Scientist: The target is a DUF465 domain-containing protein from Cupriavidus: MHPALEVTRNIEEDLEDLDETDQAIERLGKRIDAQQQRIAHLKRDGIASETAEQIRANMCDSLKELIMHRALVMHAITYRH

The starting nanobody, numbered sequentially along its chain, is: QVQLQESGGGLVQPGGSLRLSCAASGSISSFSEVGWYRQAPGKQREQVATILGDGEIYYADSVKGRFTISRDNAKNTVYLQMNSLKPEDTAVYYCNADTGTPDGEVEYSWGQGTQVTVSS

The two are predicted to dock like this:
Amino acid sequence: MHPALEVTRNIEEDLEDLDETDQAIERLGKRIDAQQQRIAHLKRDGIASETAEQIRANMCDSLKELIMHRALVMHAITYRH
Amino acid sequence: QVQLQESGGGLVQPGGSLRLSCAASGSISSFSEVGWYRQAPGKQREQVATILGDGEIYYADSVKGRFTISRDNAKNTVYLQMNSLKPEDTAVYYCNADTGTPDGEVEYSWGQGTQVTVSS
Repeated sequence: MHPALEVTRNIEEDLEDLDETDQAIERLGKRIDAQQQRIAHLKRDGIASETAEQIRANMCDSLKELIMHRALVMHAITYRH
Repeated sequence: QVQLQESGGGLVQPGGSLRLSCAASGSISSFSEVGWYRQAPGKQREQVATILGDGEIYYADSVKGRFTISRDNAKNTVYLQMNSLKPEDTAVYYCNADTGTPDGEVEYSWGQGTQVTVSS
């Protein structure tokens, strides 16, 4: 991919990507917290929680990816504009 | 308060198939999670398949590749297609829905259960 082509992106598009990423991070954080509460309820009820714990772990991995993506978007904004 | 009704259980030979249904009294498109659990005699209840509000799907390793969860939002029904059934799949199967609340609290309901028996 040619770097000069990437520099032609509209700053408004980059800022929209950042806002969408921030909203996705906030939503996923709330889902992770809700999943932790579900795990606690399953344990109180004597129900195996391994699948719910796997779901939470996968959500945490997705959050790490979103945070990395946000850093790339911020870098692009800083160096292209 | 959401009410859940399971159906579709029964007696089947190993290698056979069954389709379970979970009909909900509320709109399932608003649920944060709907899933299938099972409990064999003398064993802890375990989650076997789950569909999240965003459509992401999870399966227990013991059923992966054999069971398929799906939903029909228009009918407010979640399904579990069970193929290649084995005697160890014998259990009461329960539907569970987490409706969630605006403040993020977990609120879930269980169905009454439907018996699946895989007889060798």

Colleague: Every structure and outcome here is computed, and none comes from an assay.

Scientist: Does the binder's Y58V/G104L variant bind more tightly than the starting design, our template?

Colleague: No, predicted binding is far weaker. In the template, CDR2's Y58 rests against target I55 and N58, while CDR3's G104 only grazes target A34 and Q37. The variant cannot be placed reliably, so either the missing ring or the added bulk could be responsible.

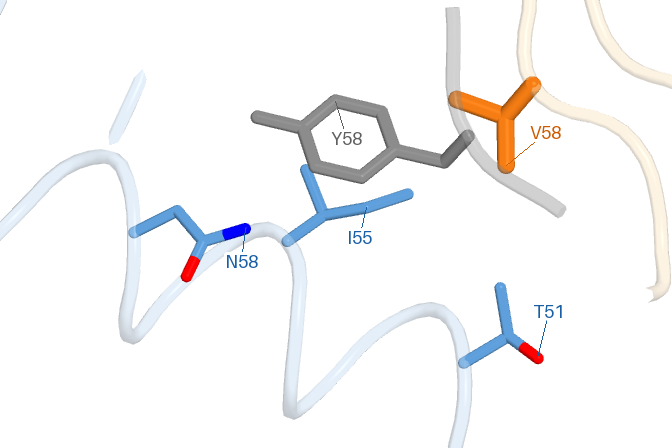
Y58V beside target T51, I55 and N58, with the old side chain gray, the new one orange and the target's residues blue. These views use one predicted model apiece and draw its polar contacts as dashes; the text counts only contacts that most of the models share.

Scientist: Would I regret ordering Y58L/N96Y?

Colleague: Probably; predicted binding gets much worse, with no trustworthy pose. Leucine is hydrophobic but lacks Y58's flat ring and hydroxyl. Meanwhile, a large tyrosine replaces CDR3's N96 at the edge of target R38, where it might not fit.

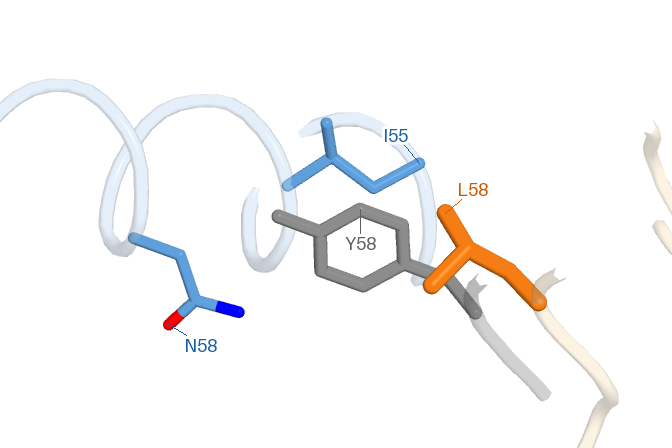
Y58L beside target I55 and N58.

Scientist: Does E33Q/E56N cost us anything?

Colleague: No, predicted binding roughly holds. In CDR1, E33 forms a salt bridge with target R38; glutamine keeps the packing there and hydrogen-bonds to both R38 and target Q35. CDR2's position 56 gives up only a faint touch on target R31. Position 33 apparently needs no charge, though the template stays as it is.

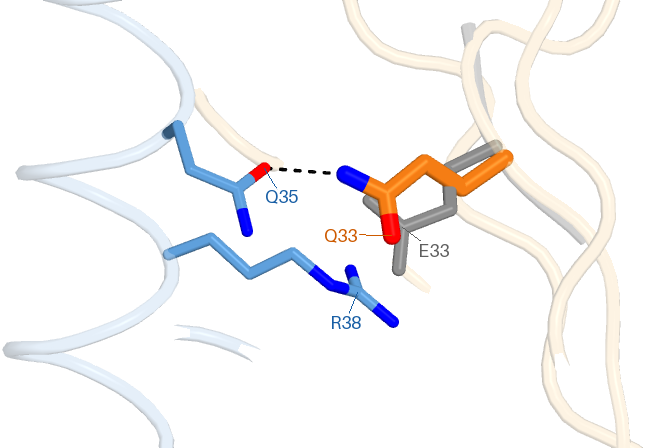
E33Q beside target Q35 and R38.

Scientist: Suppose we introduce T50I/N96P/V106F. What happens?

Colleague: Predicted binding drops sharply, and the pose becomes uncertain. CDR3's V106 nestles against target Q37, R38 and H41, where phenylalanine may be too large. Proline could also distort the backbone at 96, and CDR2's T50, which skims target I55, loses its hydroxyl. These effects can't be separated.

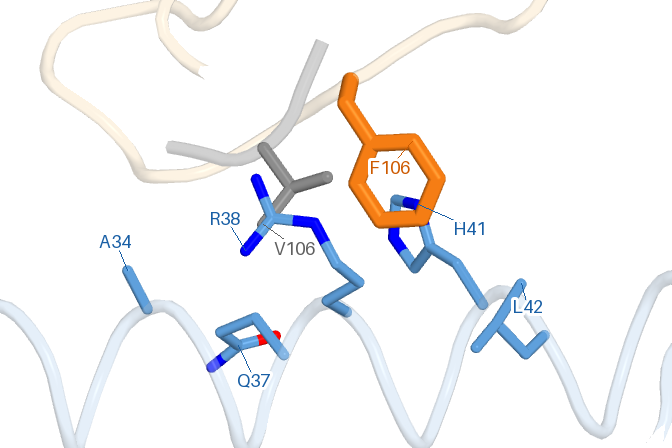
V106F beside target A34, Q37, R38, H41 and L42.

Scientist: Does V106I/Y108H bind more tightly than the template?

Colleague: No, it is predicted to bind far more weakly, with no dependable pose. CDR3's Y108 lies against target H41 and hydrogen-bonds to target D45. Histidine is shorter and more polar, so it may not do both, although isoleucine's extra carbon at 106 could matter too.

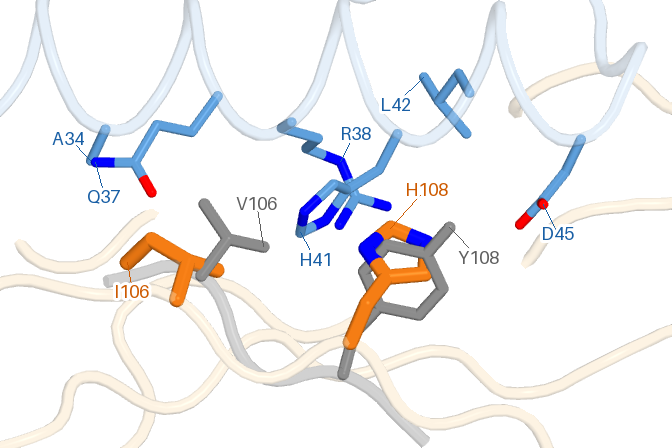
V106I/Y108H beside target A34, Q37, R38, H41, L42 and D45.

Scientist: Is S32L/E33N an order I'd regret?

Colleague: No, it improves predicted binding and becomes the template. N33 trades the salt bridge for a hydrogen bond to target Q35 while still leaning on target R38. Neither serine nor leucine at 32 makes steady contact. Framework Q47 and W110 gain hydrogen bonds to target T51 and D45 respectively, while V106 slips off target Q37 and H41. The benefit may come from the binder settling differently.

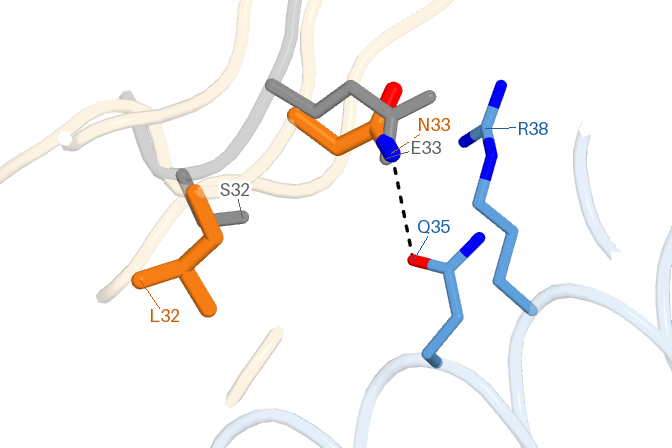
S32L/E33N beside target Q35 and R38.

Scientist: Is there a price for T50W/Y58W/Y108H?

Colleague: Yes, a large loss of predicted binding, and no reliable pose. In this template, Y58 hydrogen-bonds to target N58 as well as covering I55, and Y108 reaches target H41, L42 and D45. Both tyrosines go, and two tryptophans may crowd the area around target I55.

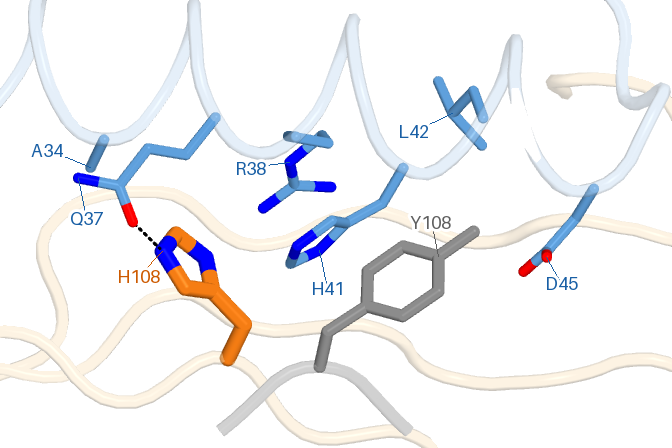
Y108H beside target A34, Q37, R38, H41, L42 and D45.

Scientist: What happens with L52I/G100F?

Colleague: Predicted binding increases, and both mutations join the template. CDR2's I52 meets target I55 just as leucine did. In CDR3, G100 had no steady contact, whereas F100 lies against target K30 and A34, and V106 now contacts target A34 and Q37. The added hydrophobic surface plausibly outweighs the loss of the hydrogen bonds from Y108 and W110 to target D45, but neither mutation is isolated.

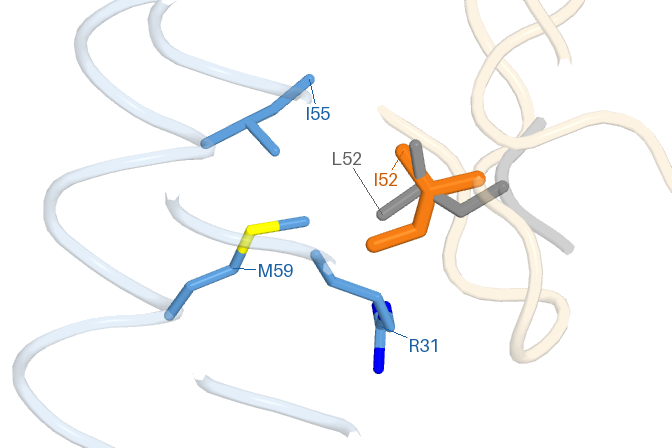
L52I beside target R31, I55 and M59.

Scientist: Does L32R/Y108W tighten binding?

Colleague: No, predicted binding is much weaker, and the model can't settle on a pose. L32 only brushed target A34, but arginine brings positive charge toward a helix carrying K30, R31 and R38. Tryptophan keeps an aromatic ring at 108, yet may not fit against target H41 as tyrosine does.

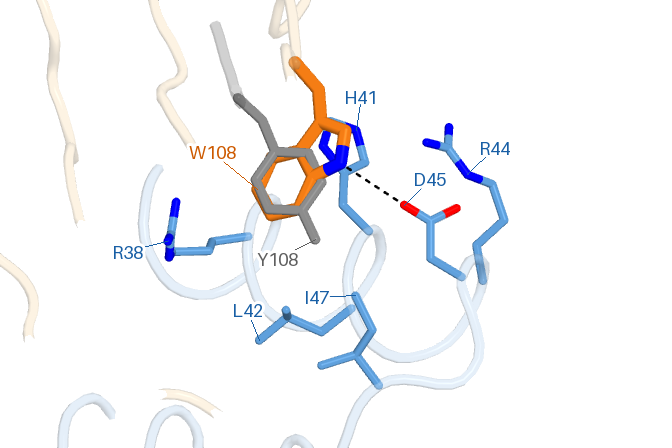
Y108W beside target R38, H41, L42, R44, D45 and I47.

Scientist: Would I be sorry I ordered L32Y/Y108S?

Colleague: Probably; predicted binding is far worse. Y32 does gain contacts, lying against target R31 and A34 and hydrogen-bonding to R31's backbone and to target Q35. But S108 hardly reaches target H41, and binder N33 and Y58 lose their hydrogen bonds to target Q35 and N58. The new contacts apparently can't make up for what is lost.

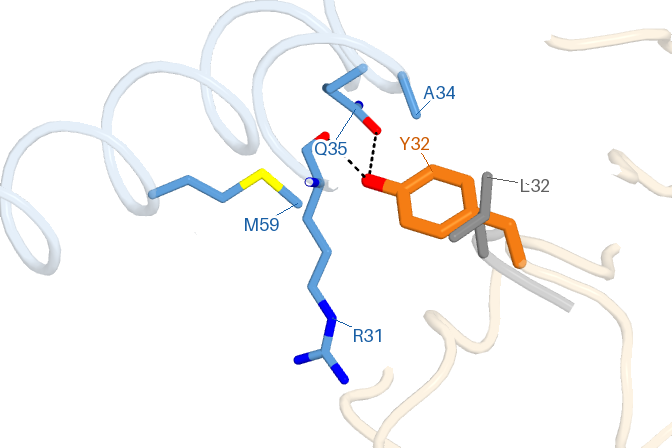
L32Y beside target R31, A34, Q35 and M59.

Scientist: Does D98I/E105Q cost us binding?

Colleague: Yes, a great deal in the prediction, which finds no convincing pose. Both mutations remove negative charge from CDR3. E105 merely skims target Q37, but D98 forms a salt bridge with target R38 that isoleucine cannot make, so it is the likelier cause.

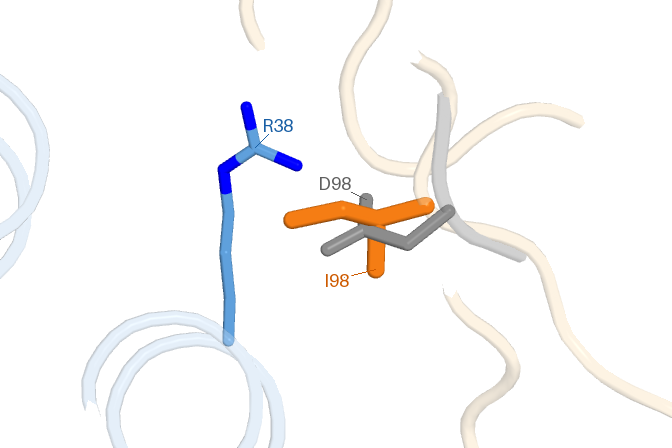
D98I beside target R38, with the variant laid onto the template's pose.

Scientist: Say we introduce V34I/E105D. What then?

Colleague: Predicted binding stays about level, and the template is kept. CDR1's position 34 has no steady contact with either side chain. The shorter D105 keeps its charge and loses only a glancing touch on target Q37, so little changes at the interface.

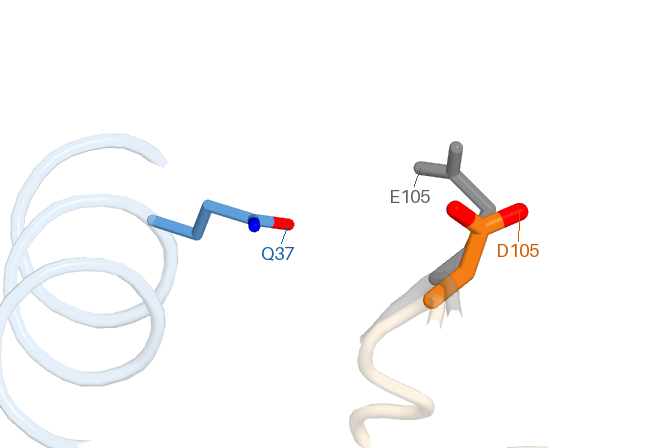
E105D beside target Q37.

Scientist: Is Y58K/Y108E a tighter binder than the template?

Colleague: No, it is predicted to be far weaker and has no reliable pose. Flexible, charged side chains replace the rings that cover target I55 and H41. Burying charge there is probably costly, and the glutamate at 108 could also be repelled by target D45.

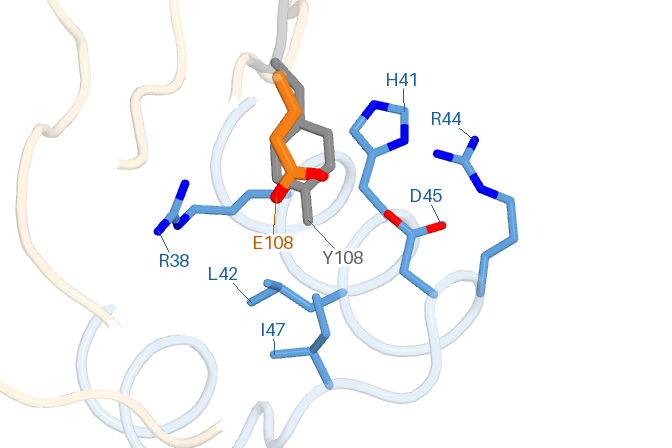
Y108E beside target R38, H41, L42, R44, D45 and I47, with the variant laid onto the template's pose.

Scientist: Would ordering N33L/Y108Q be a cause for regret?

Colleague: Probably; predicted binding gets much worse. L33 still meets target R38 but cannot hydrogen-bond to target Q35. Q108 only grazes target H41, and framework Y37 comes away from target L42. Every replacement of Y108 so far accompanies a large loss, which suggests tyrosine matters there, although it has never changed alone.

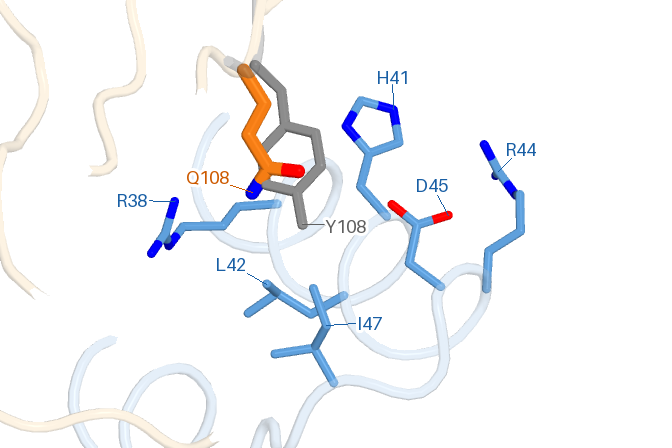
Y108Q beside target R38, H41, L42, R44, D45 and I47.

Scientist: Do we give anything up with L32W/Y58W?

Colleague: Yes, predicted binding falls steeply, and the pose is unresolved. Tryptophan at 58 is wider than tyrosine and lacks its hydroxyl, so it may not suit target I55 and N58. The other tryptophan adds bulk near target A34, which leucine only brushed.

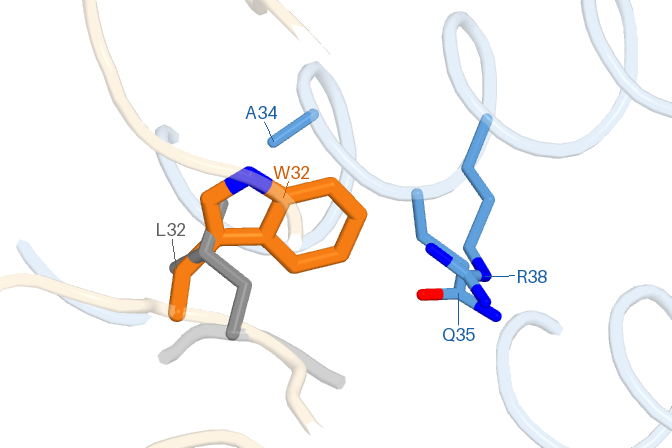
L32W beside target A34, Q35 and R38.

Scientist: If we introduce D54N/Y58F, what happens?

Colleague: Predicted binding decreases, though less than with the other variants that change Y58. F58 lies against target T51 and I55 but has no hydroxyl for target N58. In CDR2, D54 had a salt bridge with target R31, while N54 has no steady contact. The ring may preserve the fit, with either lost polar interaction explaining the decline.

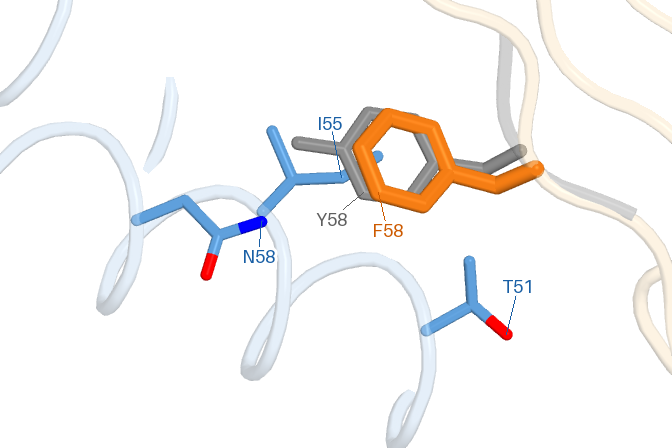
Y58F beside target T51, I55 and N58.

Scientist: Does G53D/D54S/E105D bind more tightly than the template?

Colleague: Yes, it is predicted to, and it becomes the template. S54 gives up the salt bridge to target R31, but D53 takes it over and also lies against that arginine, where glycine had no steady contact. Binder L32 now rests on R31 too and hydrogen-bonds to it through the backbone, while F100 leaves target K30. D105 has no steady contact and was neutral alongside V34I, so the relocated acid is the likeliest explanation.

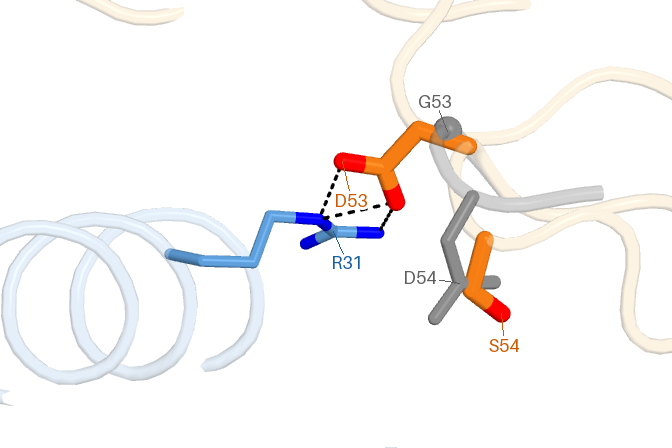
G53D/D54S beside target R31.

Scientist: Might I regret ordering N33W/Y58L?

Colleague: Probably; predicted binding is far worse. W33 spreads across target Q35, R38, A52 and I55, but loses the hydrogen bond to Q35. L58 keeps target I55 while losing T51 and N58, and binder L32 lets go of target R31. Broader contact at one position doesn't seem to offset those losses.

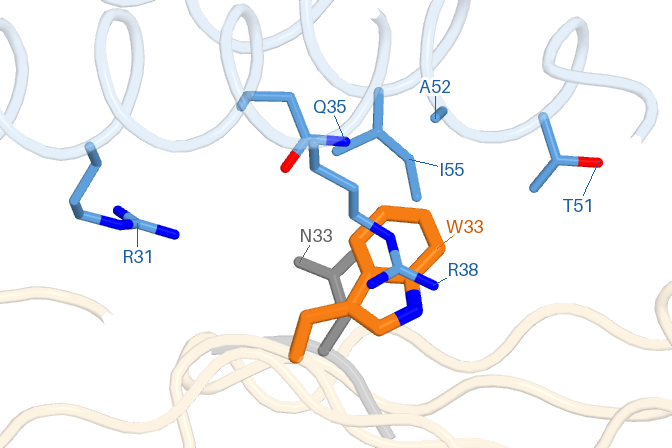
N33W beside target R31, Q35, R38, T51, A52 and I55.

Scientist: Does N33Q/D53G cost us anything?

Colleague: Yes, predicted binding weakens, so the template stands. Q33 keeps the hydrogen bond to target Q35 and adds one to target R38. G53, however, loses the salt bridge to target R31, and L32's backbone bond to it goes too. With serine at 54, neither position offers R31 an acid, which probably explains the drop.

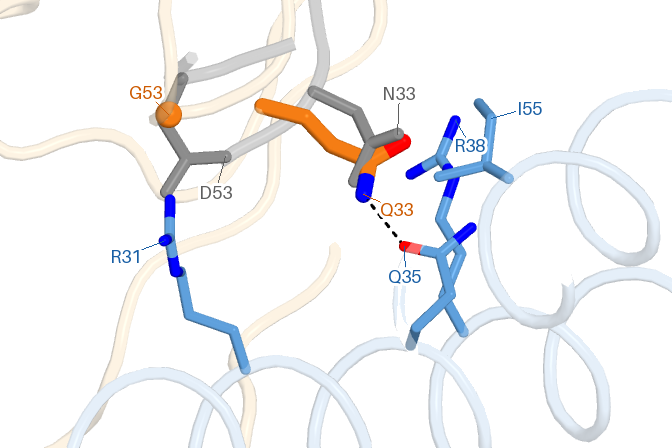
N33Q/D53G beside target R31, Q35, R38 and I55.

Scientist: Which design is best overall?

Colleague: The one carrying S32L/E33N/L52I/G53D/D54S/G100F/E105D, which has a confidently modelled interface and is predicted to bind far better than the start: QVQLQESGGGLVQPGGSLRLSCAASGSISSFLNVGWYRQAPGKQREQVATIIDSGEIYYADSVKGRFTISRDNAKNTVYLQMNSLKPEDTAVYYCNADTFTPDGDVEYSWGQGTQVTVSS

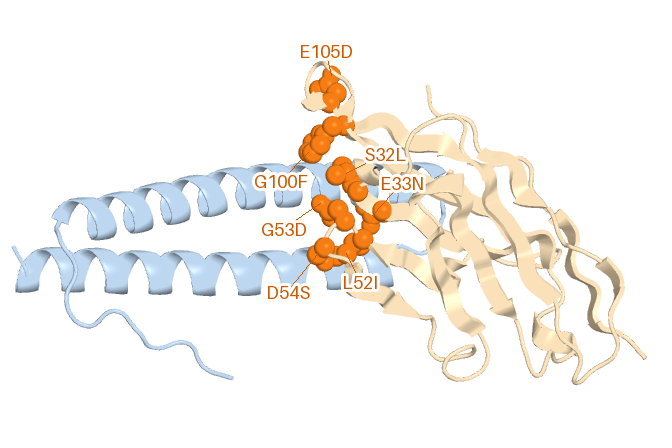
The whole final complex, with the target pale blue, the binder pale orange and the side chains that differ from the start as orange spheres.

Scientist: So what does this target want from a binder?

Colleague: The predictions favor acids facing its arginines: binder D53 for target R31, and D98 for target R38, which also hydrogen-bonds to binder Y37 and N96. They favor an amide at binder position 33 for target Q35, and tyrosines at 58, for target T51, I55 and N58, and at 108, for target H41.

Hydrophobic side chains fill in around these, with binder L32 on target R31, I52 on target I55, and F100 and V106 on target A34. The framework contributes too: Y37, Q44, R45 and W110 gather around target I47 in the loop, and Q47 hydrogen-bonds to target T51.

Since mutations always came in groups, each preference is an inference. Still, the predictions argue against replacing the tyrosines at 58 or 108, even with other aromatics, against enlarging V106, and against leaving target R31 or R38 without an acidic partner.